Q: What surface of the target does this nanobody cover?

A: It lies across two helical stretches and the neighbouring loops of an HMA domain-containing protein from Oscillospiraceae, where nonpolar side chains sit among charged ones. All structures and binding changes here are computed predictions, not laboratory measurements.

Q: The target sequence is: MARLSAYFSLEDAAGKHDAALLKRELDTLPGVTSVSVSGGGCLAVDYDTSGVRQEQIMQKVQELGFQLRDHLDGE

The starting nanobody, numbered sequentially rather than by an antibody scheme, is: EVQLLESGGGEVQPGGSLRLSCAASGFPVSKGVMSWYRQAPGKQREWVSTIIISGRTYYAESVKGRFTISRDNAKNTLYLQMSSLRAEDTAVYYCATRFWGRVGGRRRLLSYWGQGTLVTVKP

Predicted structure:
């Protein structure tokens, strides 16, 4: 079991309500322990690999209508 | 071709109710993240409500408890039921969507806006 952080760049994060929606929806995934969205569209997700995989987090973000770019510092 | 056509706007007295409709074509509303926004004269456009693909709903604090977003998948239509209307709800209301569609055989995230419908709450 490992605690990991995943960092995503969101191409079209369009406002403060998007950040709140992302946080609330991602917090519902088992194993997600922290979610933050910066003003520049950087999404940081802390999670436990016993509860969720990074691919599941990515799929949820896309299902919520966000486009991902695979480039963030702090990988 | 994707289109969003709002209707149902009009004049209403304070405390009144109004239902806005957004008829969608070119994609199923059940596969889109559907939102309402509004823009009062001289103000920036503000988010009002969103229904996500799972059906879960979200509201701006200023409308929570007074507005209800819903969709009818058979009619391919998004609704905003507004009640307890106040003068500050006067605005042009816009329907917007984000959904995964196909362009040239590839999946792409697409975004569309309607033309807007005017709601006026008269004192």
């Amino acid at each position: 079991m490992a605690r990991l952080s995943a960092y995503f760049s969101l191409e079209d994060a369009a406002g403060k309500h998007d950040a709140a929606l992302l946080k609330r929806e991602l917090d519902t995934l088992p194993g997600v322990t922290s979610v933050s969205v910066s003003g520049g569209g950087c999404l940081a997700v802390d999670y436990d690999t016993s509860g969720v995989r990074q691919e599941q987090i990515m799929q949820k973000v896309q299902e919520l209508g966000f486009q991902l770019r695979d480039h963030l510092d702090g990988e | 071709e994707v289109q969003l056509l709002e209707s149902g706007g009009g004049e209403v007295q304070p405390g009144g109710s109004l239902r806005l409709s957004c008829a969608a074509s070119g994609f199923p509303v059940s596969k889109g993240v559907m939102s309402w926004y509004r823009q009062a004269p001289g103000k920036q456009r503000e988010w009002v409500s969103t229904i996500i693909i799972s059906g879960r709903t979200y509201y701006a604090e200023s409308v929570k408890g007074r507005f209800t977003i819903s969709r009818d998948n058979a009619k391919n239509t998004l609704y905003l039921q507004m009640s307890s209307l106040r003068a500050e709800d006067t605005a042009v209301y816009y329907c917007a969507t984000r959904f995964w569609g196909r362009v040239g055989g590839r999946r792409r995230l697409l975004s569309y806006w309607g033309q807007g419908t005017l709601v006026t709450v008269k004192p």

With that as the current lead, what do I52->K and Y58->W in CDR2 do together with L109->W in CDR3?

A: The variant is predicted to bind far worse. In the lead, I52 rests against target E25 and L64, Y58 against target L21, R24 and E25, and L109 against target G65, F66 and Q67. Y58 also hydrogen-bonds to E25. Added charge or bulk may spoil this fit, but the variant has no reliable placement and no mutation can be singled out.

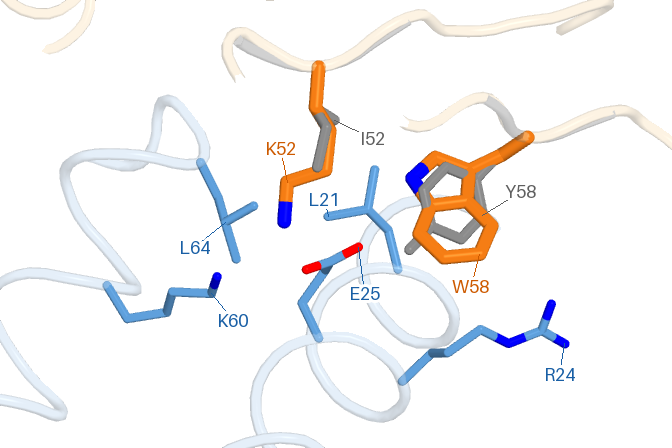
Y58->W and I52->K overlaid on the lead's pose near target L21, R24, E25, K60 and L64, with old side chains gray, new ones orange and target residues blue. Here and below, any dashes link polar atoms that lie close in one sampled model; the text counts only contacts that most of the models share.

Q: What about F99->Y, L109->V and L110->P, all in CDR3?

A: The predicted effect is strongly negative. Of these residues, only L109 consistently touches the target, and the new contacts are uncertain. Proline might distort the loop, though this step cannot separate the mutations.

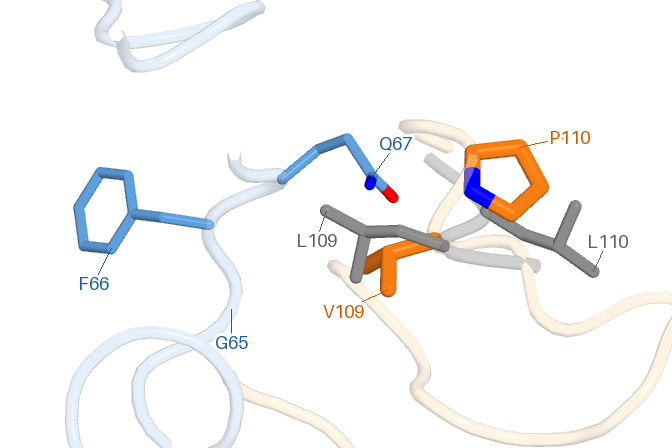
L109->V and L110->P overlaid on the lead's pose beside target G65, F66 and Q67.

Q: And L109->W alone?

A: It scores far below the current lead. Leucine lies along the target loop from G65 to Q67, and tryptophan may be too large for that spot. With no dependable pose for the variant, that remains an inference.

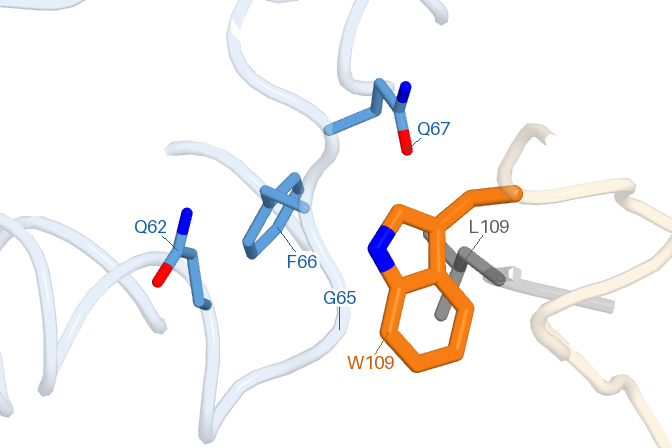
L109->W with target Q62, G65, F66 and Q67.

Q: How does R98->Y in CDR3 fare?

A: It is expected to hurt badly. R98 forms a salt bridge with target D18 and leans on F66. Tyrosine lacks arginine's charge and flexible reach, which may explain why no convincing complex emerges.

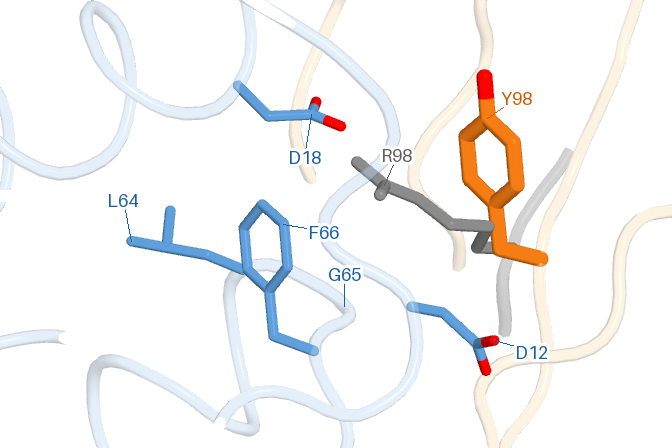
R98->Y overlaid on the lead's pose among target D12, D18, L64, G65 and F66.

Q: What happens with W100->T in the same loop?

A: This variant is predicted to bind much worse. W100 touches target Q62 and Q67 and hydrogen-bonds to the Q62 backbone. Short, branched threonine probably cannot reach as far, although its position is unresolved.

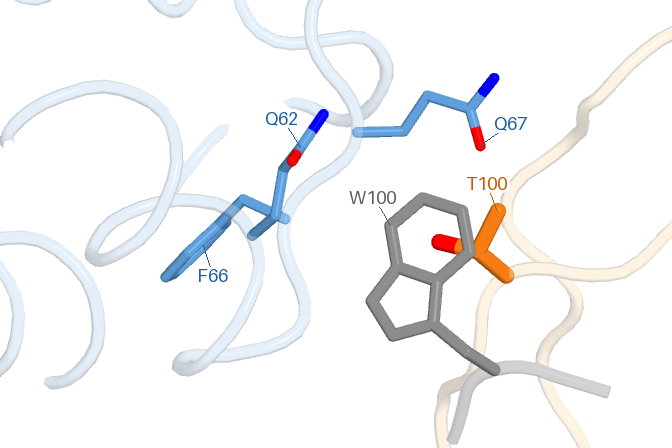
W100->T with target Q62, F66 and Q67.

Q: What does L109->R do?

A: Its predicted effect is large and negative. A compact nonpolar residue against target G65, F66 and Q67 becomes long and charged, plausibly a poor match for that patch. No trustworthy arrangement shows where the arginine goes.

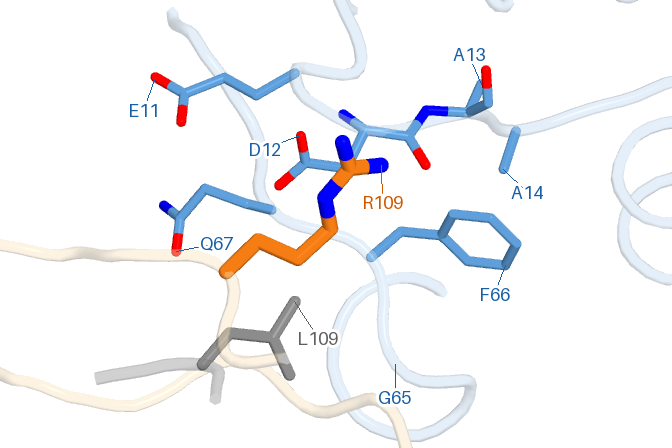
L109->R overlaid on the lead's pose near target E11, D12, G65, F66 and Q67.

Q: And L109->F?

A: It also scores far below the lead, with no settled pose. Phenylalanine keeps leucine's nonpolar character, so size or shape seems to matter beside the target's G65 loop.

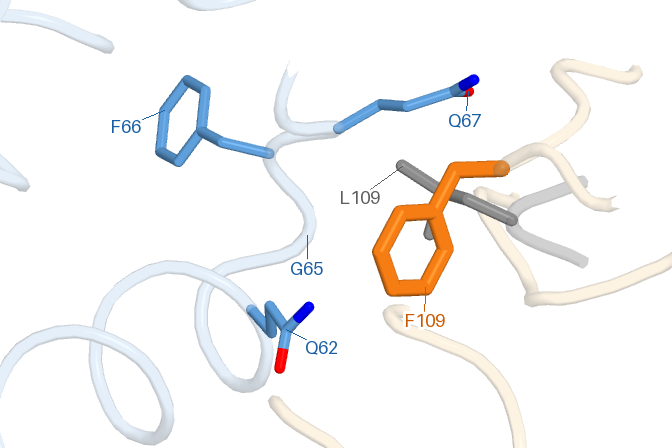
L109->F with target Q62, G65, F66 and Q67.

Q: Suppose R56->G in CDR2 comes with V103->I and L110->P in CDR3?

A: The combination is expected to hurt greatly. Glycine removes the side chain that lies against target E25 and pairs with its charge, while V103 and L110 have no stable contacts to lose. The lost salt bridge or altered loop shapes could be responsible; the complex is too uncertain to tell.

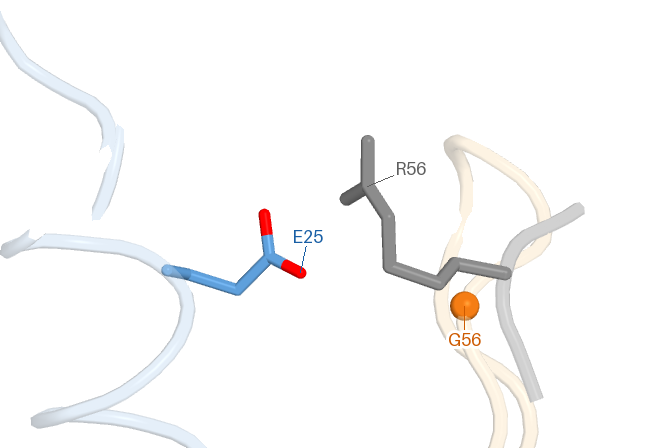
R56->G beside target E25.

Q: How does R56->H compare with the current lead?

A: It is predicted to bind worse. Histidine is shorter than arginine and mostly neutral, so it is probably a poorer partner for target E25, though its contacts cannot be assigned.

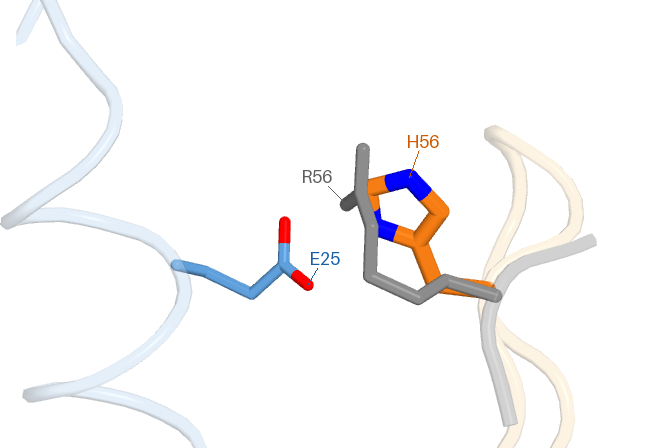
R56->H beside target E25.

Q: And R56->S?

A: That scores far below the lead, again without a clear placement. Serine is polar but small and uncharged. Together, the mutations here suggest that target E25 favors a long, positive partner.

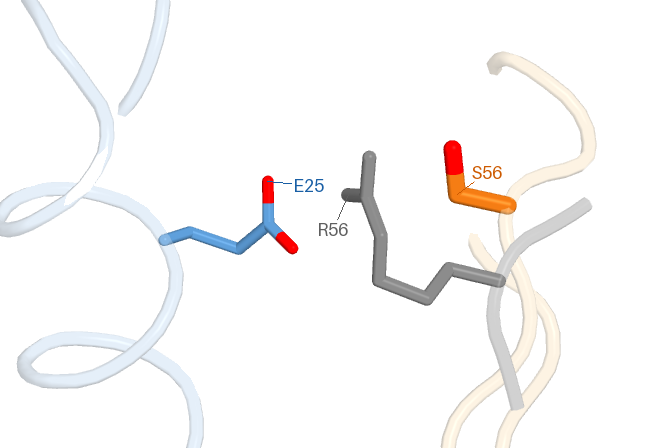
R56->S beside target E25.

Q: What comes of I53->V in CDR2 with W100->M and L109->V in CDR3?

A: This step is expected to help, and it becomes the current lead with all three mutations. Position 53 only grazes target E63, before and after. M100 stays against target Q62 but gives up tryptophan's hydrogen bond and Q67 contact. V109 touches target G65 and Q67, and its backbone now hydrogen-bonds to Q67.

Elsewhere, binder R98 meets target G65, while binder R107 and R108 gain salt bridges to target D73 and E11, respectively. Slimmer side chains may let CDR3 settle against these acidic loops, but no mutation earns the credit alone. L109->V also appears in an earlier unfavorable combination, so its company matters.

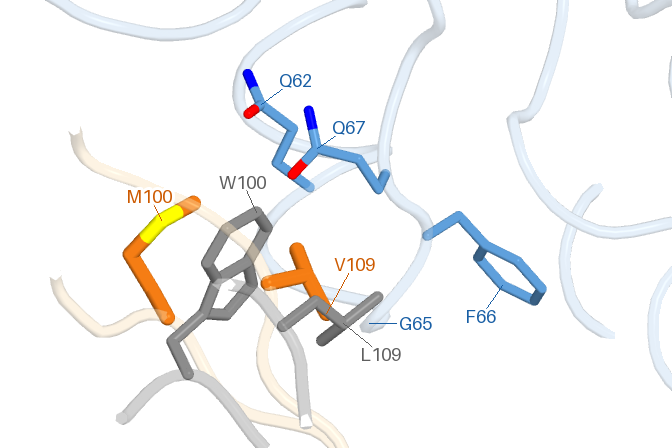
L109->V and W100->M with target Q62, G65, F66 and Q67.

Q: From this lead, what does Y58->F do?

A: The predicted effect is strongly negative. Tyrosine touches target L21 and hydrogen-bonds to E25. Phenylalanine lies against L21, R24 and E25 but lacks the hydroxyl for that bond, suggesting that packing alone is not enough here.

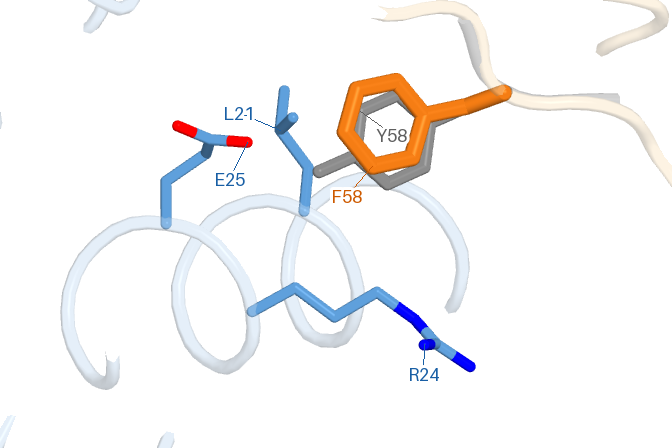
Y58->F with target L21, R24 and E25.

Q: What about R108->K in CDR3?

A: It scores below the current lead. Arginine forms a salt bridge with target E11 and rests on Q67, whereas lysine only brushes Q67. The neighbouring bridge from binder R107 to target D73 disappears too. Since the charge is unchanged, arginine's reach and broad hydrogen-bonding tip probably matter.

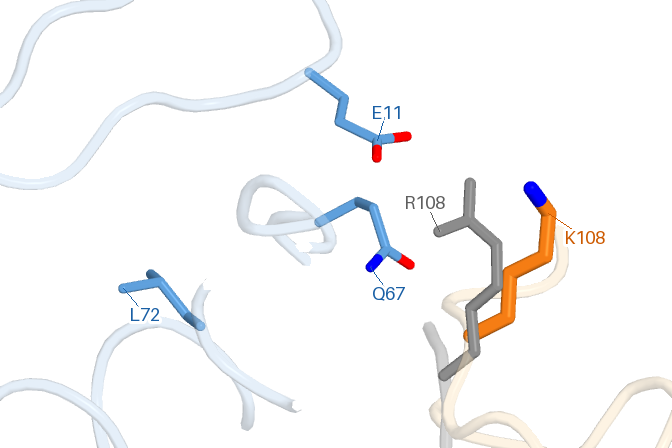
R108->K with target E11, Q67 and L72.

Q: How does Y58->Q fare?

A: It is predicted to bind better and is carried forward as the current lead. Glutamine keeps the contact with target L21, adds one with H17, and trades the hydrogen bond to E25 for one to the H17 backbone. The backbone of binder T57 also gains a hydrogen bond to target R24. A flexible amide seems to suit this helix better than the ring.

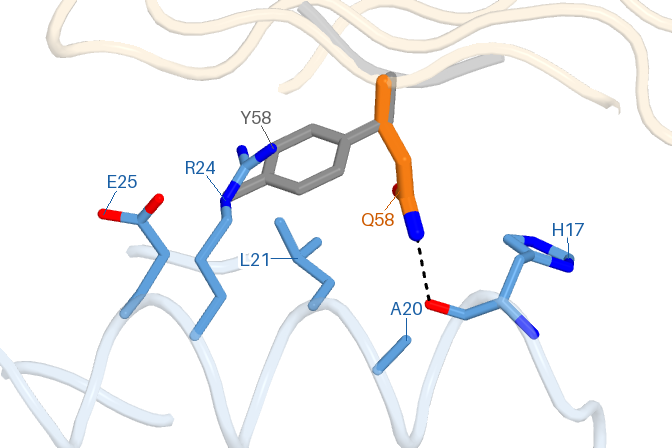
Y58->Q with target H17, A20, L21, R24 and E25.

Q: What if Q58->Y and M100->W restore the starting residues, alongside L110->I?

A: That is expected to hurt severely. It replaces the glutamine at target H17 and L21 and the methionine at target Q62, while L110 has no lasting contact. Returning the bulky rings may disturb the fit, but the variant cannot be placed reliably and the causes are entangled.

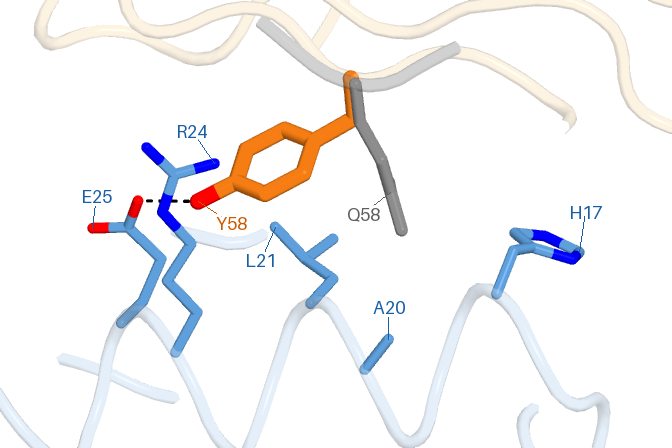
Q58->Y with target H17, A20, L21, R24 and E25.

Q: And Q58->V by itself?

A: It scores far below the lead. Valine cannot make glutamine's hydrogen bond to target H17, and it sits against R24 and E25 as the nanobody shifts. Binder I52 loses target L21 and E25, and framework W47 moves from target H17 to A20. Framework Y37 gains contact with target H17 and a hydrogen bond to D18, apparently without compensating. As with phenylalanine, the missing polar group is a likely cause.

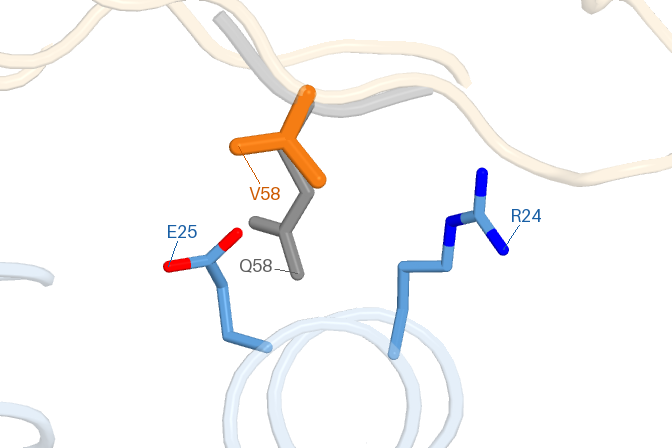
Q58->V near target R24 and E25, with the old binder overlaid on the new pose.

Q: What about Q58->Y and M100->W with S111->G in CDR3?

A: This variant is predicted to bind far worse. Y58 regains its hydrogen bond to target E25, W100 regains its bond to the target Q62 backbone, and binder Y37 bonds to target H17. However, the bonds from binder Q58 to target H17 and binder T57 to target R24 are gone. Position 111 makes no consistent contact either way, though glycine could loosen the loop. The contacts alone do not explain so large a drop.

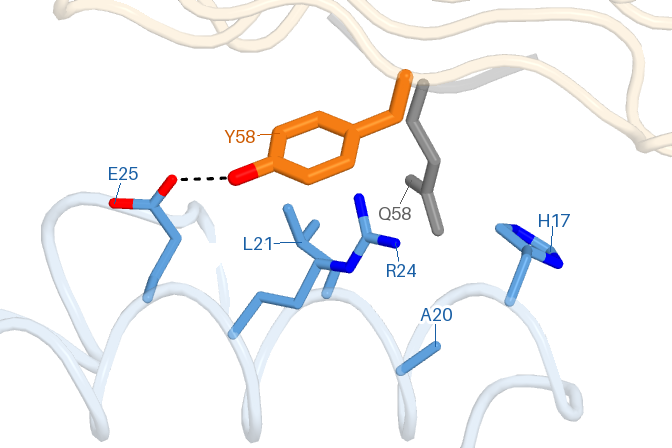
Q58->Y beside target H17, A20, L21, R24 and E25.

Q: Which design comes out best overall?

A: The one carrying I53->V, Y58->Q, W100->M and L109->V. It is predicted to bind far better than the start, with a confidently modelled interface. Its sequence is: EVQLLESGGGEVQPGGSLRLSCAASGFPVSKGVMSWYRQAPGKQREWVSTIIVSGRTQYAESVKGRFTISRDNAKNTLYLQMSSLRAEDTAVYYCATRFMGRVGGRRRVLSYWGQGTLVTVKP

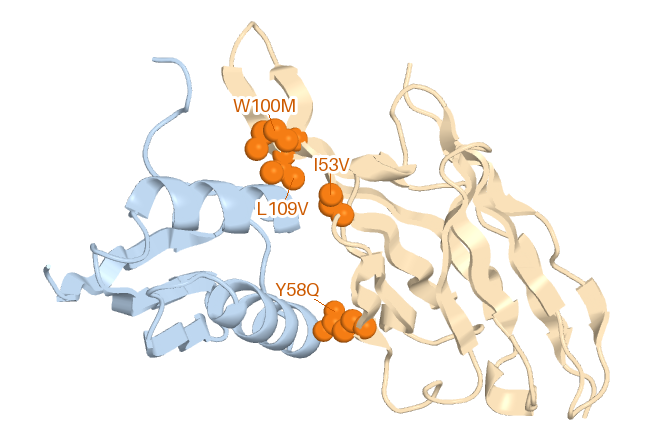
The whole final complex, with the target pale blue, the binder pale orange and side chains that differ from the start as orange spheres.

Q: What does this target want from a binder?

A: Along the helices, the predictions favor nonpolar packing combined with specific polar bonds. Binder V33 and I52 cover target L64, and W47 rests on target H17, though none is varied alone. Position 56 does best with arginine facing target E25. Position 58 favors a hydrogen-bonding side chain, especially glutamine reaching the target H17 backbone.

In CDR3, they favor R98 against target G65, and M100 and V109 as introduced together with V53. Methionine meets target Q62, while valine follows G65 to Q67. Binder R106, R107 and R108 pair with target E75, D73 and E11, respectively.

The predictions argue against aromatic residues or arginine at 109, threonine at 100, purely nonpolar residues at 58, and the tested replacements for arginine at 56, 98 and 108, where even lysine at 108 falls short.